The target is a KH domain-containing protein from Spiroplasma, possibly one domain of it. Its site spans helical and strand surfaces where glutamates lie among hydrophobic side chains.

Target sequence: MYVTLLERLIEPILLDKICEVEIRELVEKNHYDLILMVPKSLISVLIGKKGNTIRALSTIIESKAYLENNTIKLVINEF

Starting antibody Fv: VH: QVQLVQSGAEVKKPGASVKVSCKAFGYKSDRYKLHWVRQAPGQGLEWVGWIRMKYGNTNYAQKFQGRVTMTRDTSISTAYMELSRLRSDDTAVYYCARESPSSYEIDIWGQGTMVTVSS VL: DIQMTQSPSSVSASVGDRVTIACRASESINTWLNWYQQRPGKAPQLLIYAASQLQSGVPSRFSGSGSGTDFTLTINSLQPEDFATYYCQQYNSFRMTFGGGTKLEIK

Folding the sequences together gives this model.
């Protein structure tokens, strides 16, 4: 389950603000869409400078999916 | 197999409070939302609120703001809903229900707890 | 809060019929909509999540469709066990809401 992994990765970044986000997962066969729903004020924190934070999160999650013979796409959406 | 088991039926007088418990079995993670939903006799489902079991934060339906408190004890996998200043139209079956951590659907329901408020 | 309007409030049908139940949201909820079945005296049970995704163990005669504000639940070839009340529920916001329910009765 990739929701738990993403939650564990962003928890130390967001600290108390973890309560303001939601993670949703859609699955079709072995393809996963992992959707991080955030308030406007947290978007820049999770994207990071030049997208560095979201890219790092995606790399880790995609690596785990690859080892499990799955594909995954991480998307940040505003509420 | 995952189950939610609720505390037994309650009979209360108007103005009192009630506290309903919901214990999870067969599920080790605390990374989920637990919802409370009520249903008055012959009526539809009404969402009361949720608690995130891991963090303890809550969100309540507007009509219950100031009267409902949801808490949990993760060491015994148990959630609680307390409703205060009871009135006769609070008479209902109160369900707890787990929101799936992977697909955000409410997939596991407790058996329900009848709360009767009568003078 | 997002209001959910179900129609009709009740429907009478015979075994073998095709039944369609509608649900409308007061604002766009994308596809974040569930359908539940509740038999008398029982807790609700999930049928469909994300508007169209069939929950494991649910018969294929159930289907859901829609996005945005307008959603439908369809039951093909109605069976005796399908006589129950059906609820839609949005989870687009952190405050969830149910529709008023549709009671499906045997004719």
């Amino acid at each position: 389950m990739y929701v738990t992994l993403l939650e564990r990765l962003i928890e130390p970044i967001l600290l108390d603000k973890i309560c303001e986000v939601e993670i949703r997962e859609l699955v079709e066969k072995n393809h996963y869409d992992l959707i991080l729903m955030v308030p406007k004020s947290l978007i820049s924190v999770l994207i990071g400078k030049k997208g560095n934070t979201i890219r790092a999160l995606s790399t880790i999650i995609e690596s785990k999916a690859y080892l499990e013979n799955n594909t995954i796409k991480l998307v940040i959406n505003e509420f | 197999q995952v189950q939610l088991v609720q505390s037994g039926a309650e009979v209360k007088k108007p103005g009192a409070s009630v506290k309903v418990s919901c214990k999870a079995f067969g599920y080790k993670s605390d990374r989920y939302k637990l919802h409370w939903v009520r249903q008055a006799p012959g009526q539809g489902l009404e969402w009361v609120g949720w608690i995130r079991m891991k963090y303890g934060n809550t969100n309540y339906a507007q009509k219950f703001q100031g009267r409902v408190t949801m808490t949990r004890d993760t060491s015994i996998s148990t959630a609680y809903m307390e409703l205060s200043r009871l009135r006769s139209d609070d008479t209902a079956v109160y369900y707890c229900a787990r929101e799936s951590p992977s697909s955000y659907e409410i997939d596991i329901w407790g058996q329900g707890t009848m709360v009767t408020v009568s003078s | 809060d997002i209001q959910m309007t179900q129609s009709p409030s009740s429907v009478s049908a015979s075994v073998g019929d095709r039944v369609t139940i509608a649900c409308r949201a007061s604002e766009s909820i994308n596809t974040w909509l569930n359908w539940y079945q509740q038999r008398p005296g029982k807790a609700p049970q999930l049928l469909i999540y994300a508007a169209s995704q069939l929950q494991s163990g649910v018969p294929s005669r159930f289907s859901g469709s829609g996005s945005g504000t307008d959603f439908t639940l369809t039951i093909n070839s109605l069976q005796p066990e399908d006589f129950a009340t059906y609820y839609c529920q949005q989870y687009n916001s952190f405050r969830m809401t149910f529709g008023g329910g549709t009671k499906l009765e045997i004719k």

All structures and binding outcomes here are computed, not measured. Numbering is sequential along each chain, and residues without a heavy-chain or light-chain label belong to the target.

## Step 1: heavy-chain R31K

Heavy-chain Arg31, in CDR-H1, forms salt bridges with Glu7 and Glu11, close to Arg8. The R31K variant is predicted to bind less tightly than the working design. It yields no reliable pose, but lysine may bridge two carboxylates less readily than arginine's broad guanidinium group.

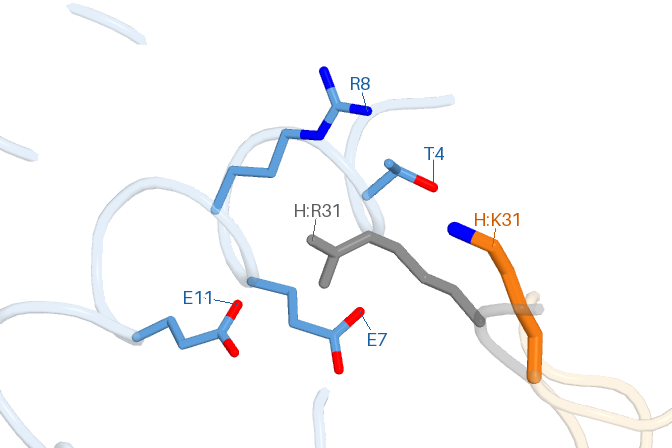
Heavy-chain R31K near Glu7, Arg8 and Glu11, with the old side chain gray, the new one orange and target residues blue. Dashes in these pictures mark polar contacts in a single prediction; the text goes by what most predictions agree on, which may be fewer bonds.

## Step 2: heavy-chain Y55L/P101W

Heavy-chain Tyr55 (CDR-H2) lies against Glu7, Glu11 and Ile18 and hydrogen-bonds to Glu11, while heavy-chain Pro101 (CDR-H3) rests on Met1. Y55L/P101W is predicted to underperform the working design by a wide margin. Its placement is uncertain, and neither mutation can be blamed alone.

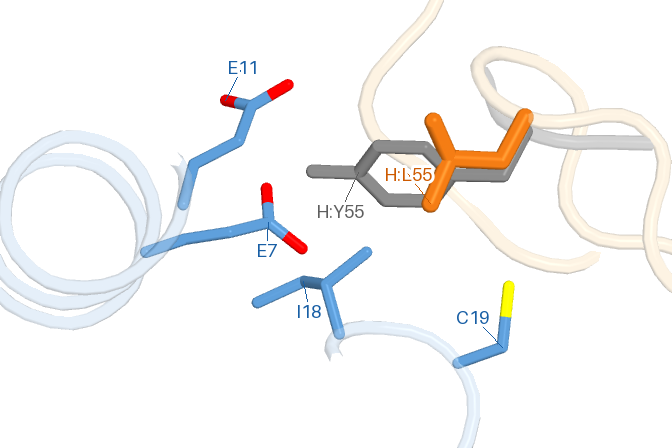
Heavy-chain Y55L, laid onto the earlier design's pose, near Glu7, Glu11 and Ile18.

## Step 3: heavy-chain K33L/P101L

Leucines replace heavy-chain Lys33 (CDR-H1), which pairs with Glu22, and heavy-chain Pro101, which contacts Met1. Judged against the working design, the modelled hold is far looser. No dependable pose emerges; losing the salt bridge, proline's rigidity or both could be responsible.

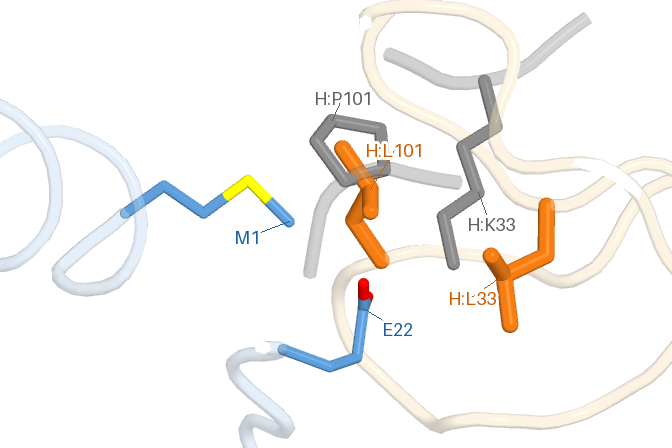
Heavy-chain K33L/P101L with Met1 and Glu22.

## Step 4: heavy-chain Y55F

Y55F removes the hydroxyl through which heavy-chain Tyr55 bonds to Glu11. Relative to the working design, predicted binding deteriorates. The new contacts are unresolved, but a wholly nonpolar side chain may sit poorly beside the glutamates.

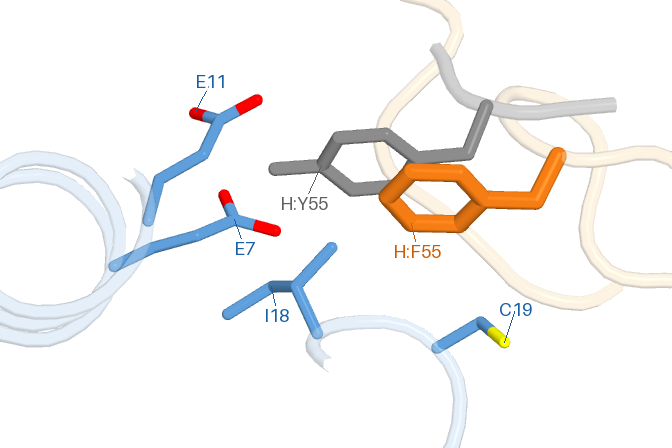
Heavy-chain Y55F beside Glu7, Glu11 and Ile18.

## Step 5: heavy-chain R31H

Histidine replaces heavy-chain Arg31, the partner of Glu7 and Glu11. This variant is expected to bind less tightly than the working design. It cannot be placed with confidence; histidine, shorter and mostly neutral, probably complements the acidic pair poorly.

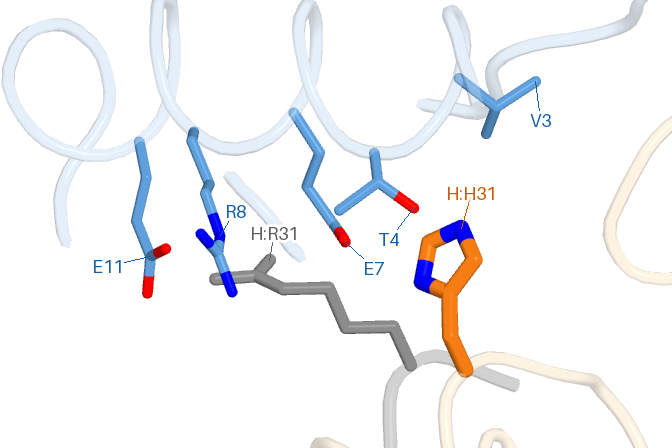
Heavy-chain R31H near Glu7, Arg8 and Glu11.

## Step 6: heavy-chain K33R

K33R changes the cation that heavy-chain Lys33 offers Glu22. In the prediction it roughly matches the working design, and it is not retained. Arginine keeps the salt bridge and adds packing against Glu22, perhaps offsetting contacts lost elsewhere with Leu26 and the Ile23 backbone.

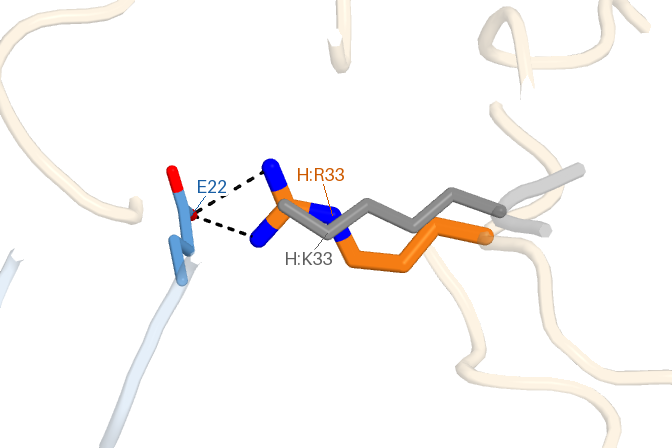
Heavy-chain K33R with Glu22.

## Step 7: heavy-chain R31F

R31F puts an aromatic ring where heavy-chain Arg31 bridges Glu7 and Glu11. The computed hold is much looser than the working design's. No trustworthy pose results, but the replacements together suggest that both arginine's charge and its shape matter.

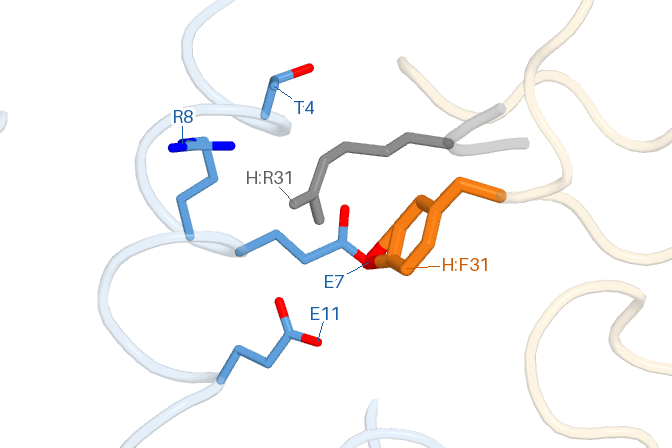
Heavy-chain R31F near Glu7, Arg8 and Glu11.

## Step 8: light-chain M96Y

Light-chain Met96, in CDR-L3, makes no persistent target contact. With M96Y, predicted binding improves, and the mutation joins the working design. Tyrosine also lacks a stable target contact at this stage, so the contacts do not explain the gain.

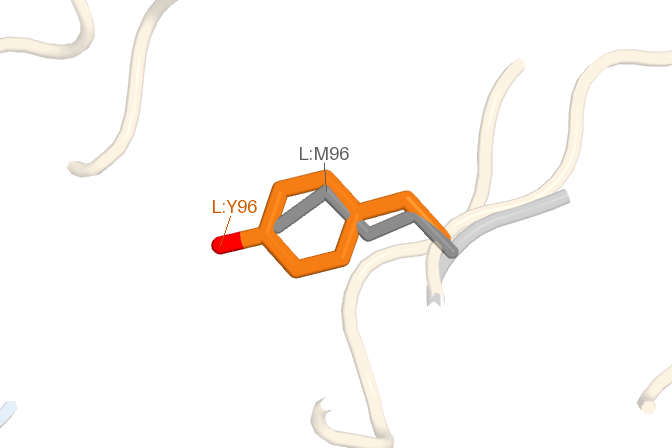
Light-chain M96Y, with no target residue close enough to draw.

## Step 9: light-chain F94Y

F94Y adds a hydroxyl to light-chain Phe94 (CDR-L3), which lies against Glu22 and Phe79. The variant is predicted to bind less tightly than the working design. Tyrosine keeps Phe79 and hydrogen-bonds to the Glu20 backbone, but salt bridges from heavy-chain Arg31 to Glu11 and heavy-chain Arg52 to Glu7 disappear, probably outweighing that bond.

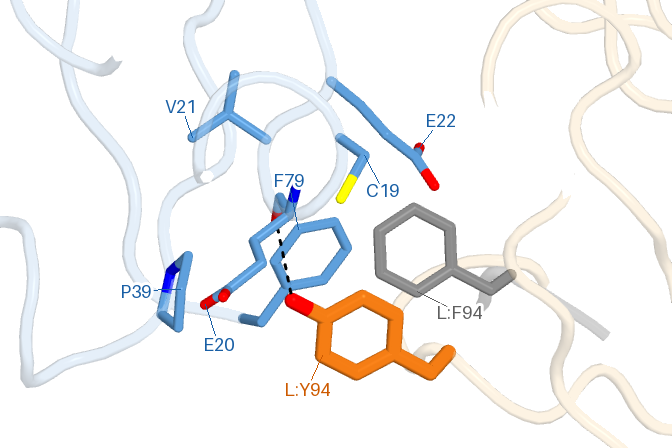
Light-chain F94Y among Glu20, Glu22 and Phe79.

## Step 10: heavy-chain Y104A/light-chain Q53R

Heavy-chain Tyr104 (CDR-H3) contacts Ile23 and Arg24 and hydrogen-bonds to the Ile23 backbone; light-chain Gln53 (CDR-L2) grazes Val27. Y104A/Q53R is predicted to outperform the working design, and both mutations are kept. Alanine retains only the Arg24 contact, while arginine settles against Leu26. Added positive charge may suit this acidic strand, but the two contributions cannot be separated.

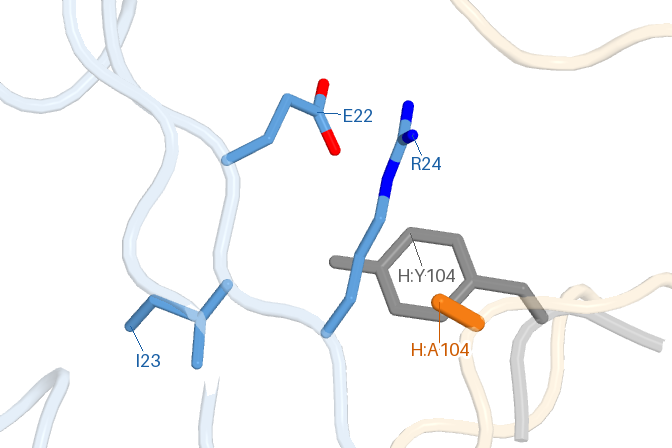
Heavy-chain Y104A beside Glu22, Ile23 and Arg24.

## Step 11: light-chain Y91T

Light-chain Tyr91 (CDR-L3) leans on Arg24 and bonds to it through its own backbone. Judged against the working design, the Y91T variant's modelled hold is firmer, and it is carried forward. Threonine keeps the hydrogen bond, while heavy-chain Ser102 and heavy-chain Ser103 gain bonds to the Glu25 backbone. The smaller side chain may let CDR-H3 settle against the strand.

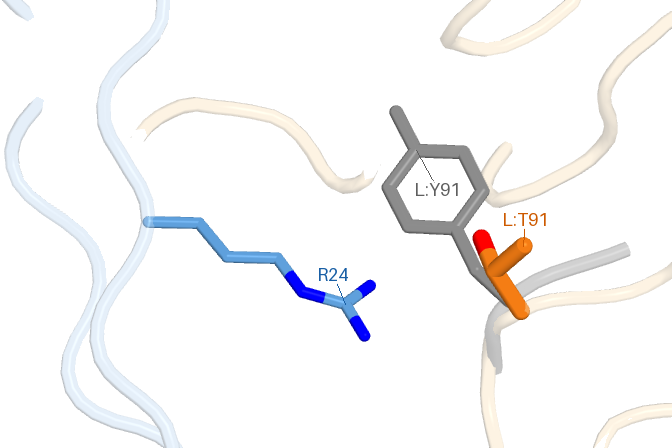
Light-chain Y91T with Arg24.

## Step 12: light-chain N92Q

Light-chain Asn92 (CDR-L3) only brushes Met37 and Phe79. With N92Q, predicted binding is essentially unchanged, and the working design stands. Glutamine's contacts are equally marginal, suggesting that a longer amide adds little.

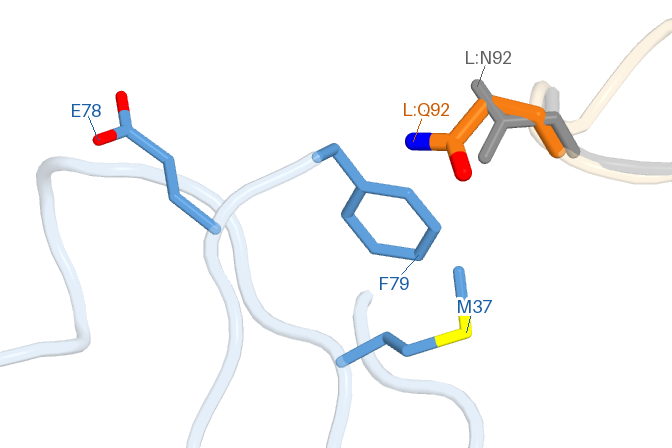
Light-chain N92Q near Met37, Glu78 and Phe79.

## Step 13: heavy-chain N57F

Heavy-chain Asn57 (CDR-H2) rests on Cys19. The N57F variant is expected to bind about as tightly as the working design and is not adopted. The ring also reaches Ile18, while heavy-chain Arg52 trades its Glu22 salt bridge for one with Glu7 and loses contacts with Cys19 and Val21. Gains and losses plausibly cancel.

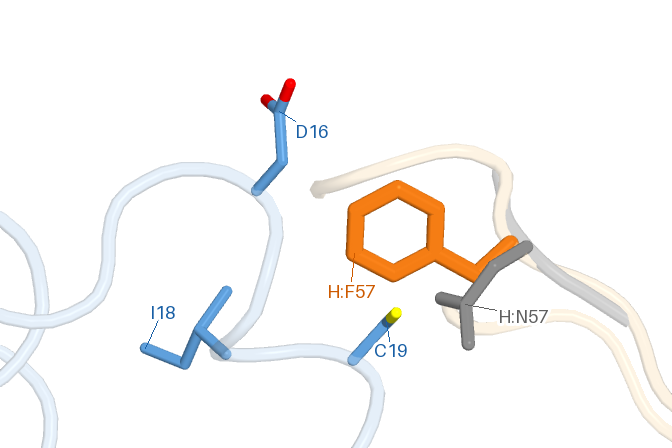
Heavy-chain N57F near Asp16, Ile18 and Cys19.

## Step 14: heavy-chain Y55N

Heavy-chain Tyr55 now covers Glu7, Ile18 and Cys19 and bonds to Glu11. Y55N approximately matches the working design in predicted binding and is not kept. Asparagine makes no lasting target contact, and neighbouring arginines lose interactions with Glu11, Ile18 and Cys19. The contacts do not explain this tolerance.

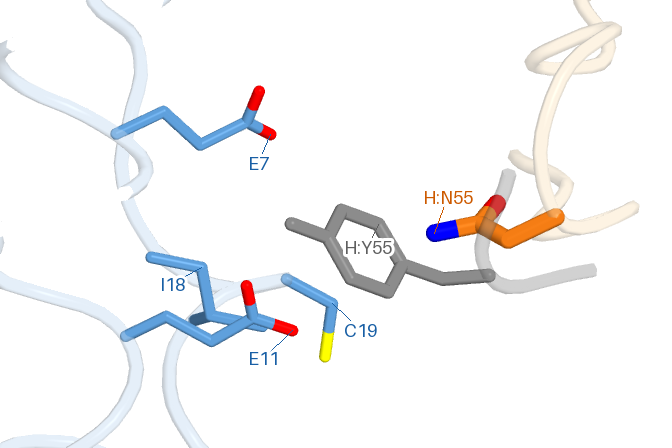
Heavy-chain Y55N with Glu7, Glu11, Ile18 and Cys19.

## Step 15: heavy-chain Y55I/A104Q

Isoleucine replaces heavy-chain Tyr55, with its packing and Glu11 bond, and glutamine replaces heavy-chain Ala104, which scarcely reaches Arg24. Against the working design, the computed hold is far looser. Isoleucine merely skims Ile18, glutamine contacts Arg24 and bonds to the Ile23 backbone, and light-chain Tyr96 loses a hydrogen bond it has acquired to Arg24. A nonpolar group near the glutamates or a disturbance around Arg24 could contribute.

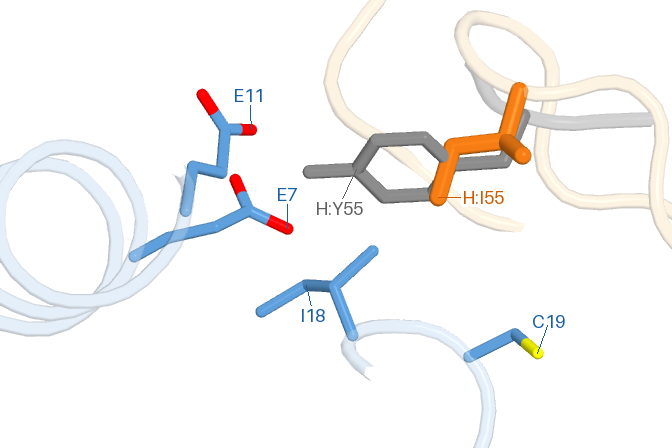
Heavy-chain Y55I near Glu7, Glu11 and Ile18.

## Step 16: heavy-chain K33Y

Heavy-chain Lys33 pairs with Glu22, close to the like-charged Arg24. With K33Y, predicted binding deteriorates relative to the working design. Tyrosine touches Glu22 without a salt bridge, and heavy-chain Arg31 loses its bridge to Glu11. New contacts, including a salt bridge from heavy-chain Lys54 to Glu7, apparently do not compensate.

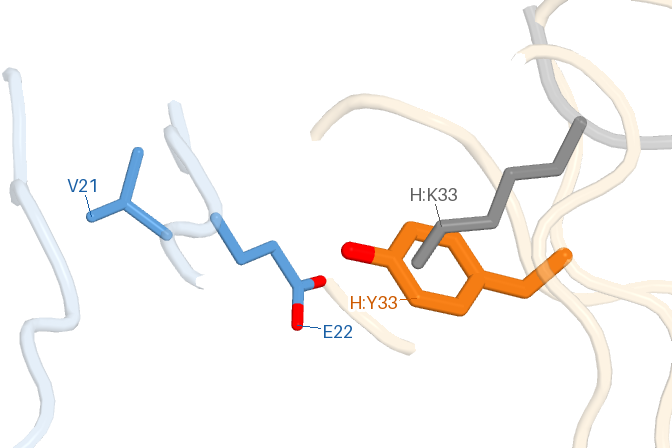
Heavy-chain K33Y beside Val21 and Glu22.

## The final design and what the target favors

The best design combines heavy-chain Y104A with light-chain Q53R/Y91T/M96Y. It is predicted to bind far better than the start, with a confidently modelled interface.

Final sequence: VH: QVQLVQSGAEVKKPGASVKVSCKAFGYKSDRYKLHWVRQAPGQGLEWVGWIRMKYGNTNYAQKFQGRVTMTRDTSISTAYMELSRLRSDDTAVYYCARESPSSAEIDIWGQGTMVTVSS VL: DIQMTQSPSSVSASVGDRVTIACRASESINTWLNWYQQRPGKAPQLLIYAASRLQSGVPSRFSGSGSGTDFTLTINSLQPEDFATYYCQQTNSFRYTFGGGTKLEIK

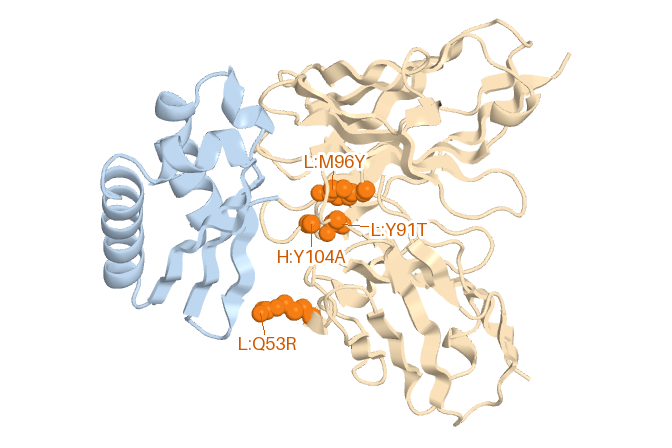
The final complex, with the target pale blue, the binder pale orange and side chains that differ from the start as orange spheres.

The predictions favor positive side chains facing the target's glutamates: heavy-chain Arg31 at Glu7 and Glu11, and heavy-chain Arg52 with lysine or arginine at heavy-chain position 33 at Glu22. Light-chain Arg53 reaches Glu28 in the final model, although its benefit is seen only together with heavy-chain Ala104.

Aromatic rings supply packing, with light-chain Trp32 against Arg24, Leu26, Ile35 and Met37, and light-chain Phe94 against Glu20, Glu22 and Phe79. Around Arg24, the models prefer light-chain Tyr96 and a compact light-chain Thr91, with the CDR-H3 serines bonding to the Glu25 backbone. Heavy-chain position 55 appears to favor a polar group, accepting tyrosine or, in the final background, asparagine.

The predictions argue against replacing heavy-chain Arg31, removing the charge at heavy-chain position 33, adding a hydroxyl to light-chain Phe94, or making heavy-chain position 55 wholly nonpolar, though only phenylalanine tests that last point alone. Heavy-chain Pro101 is reasonably kept, with the caveat that its replacements fare poorly in pairs and are never tested singly.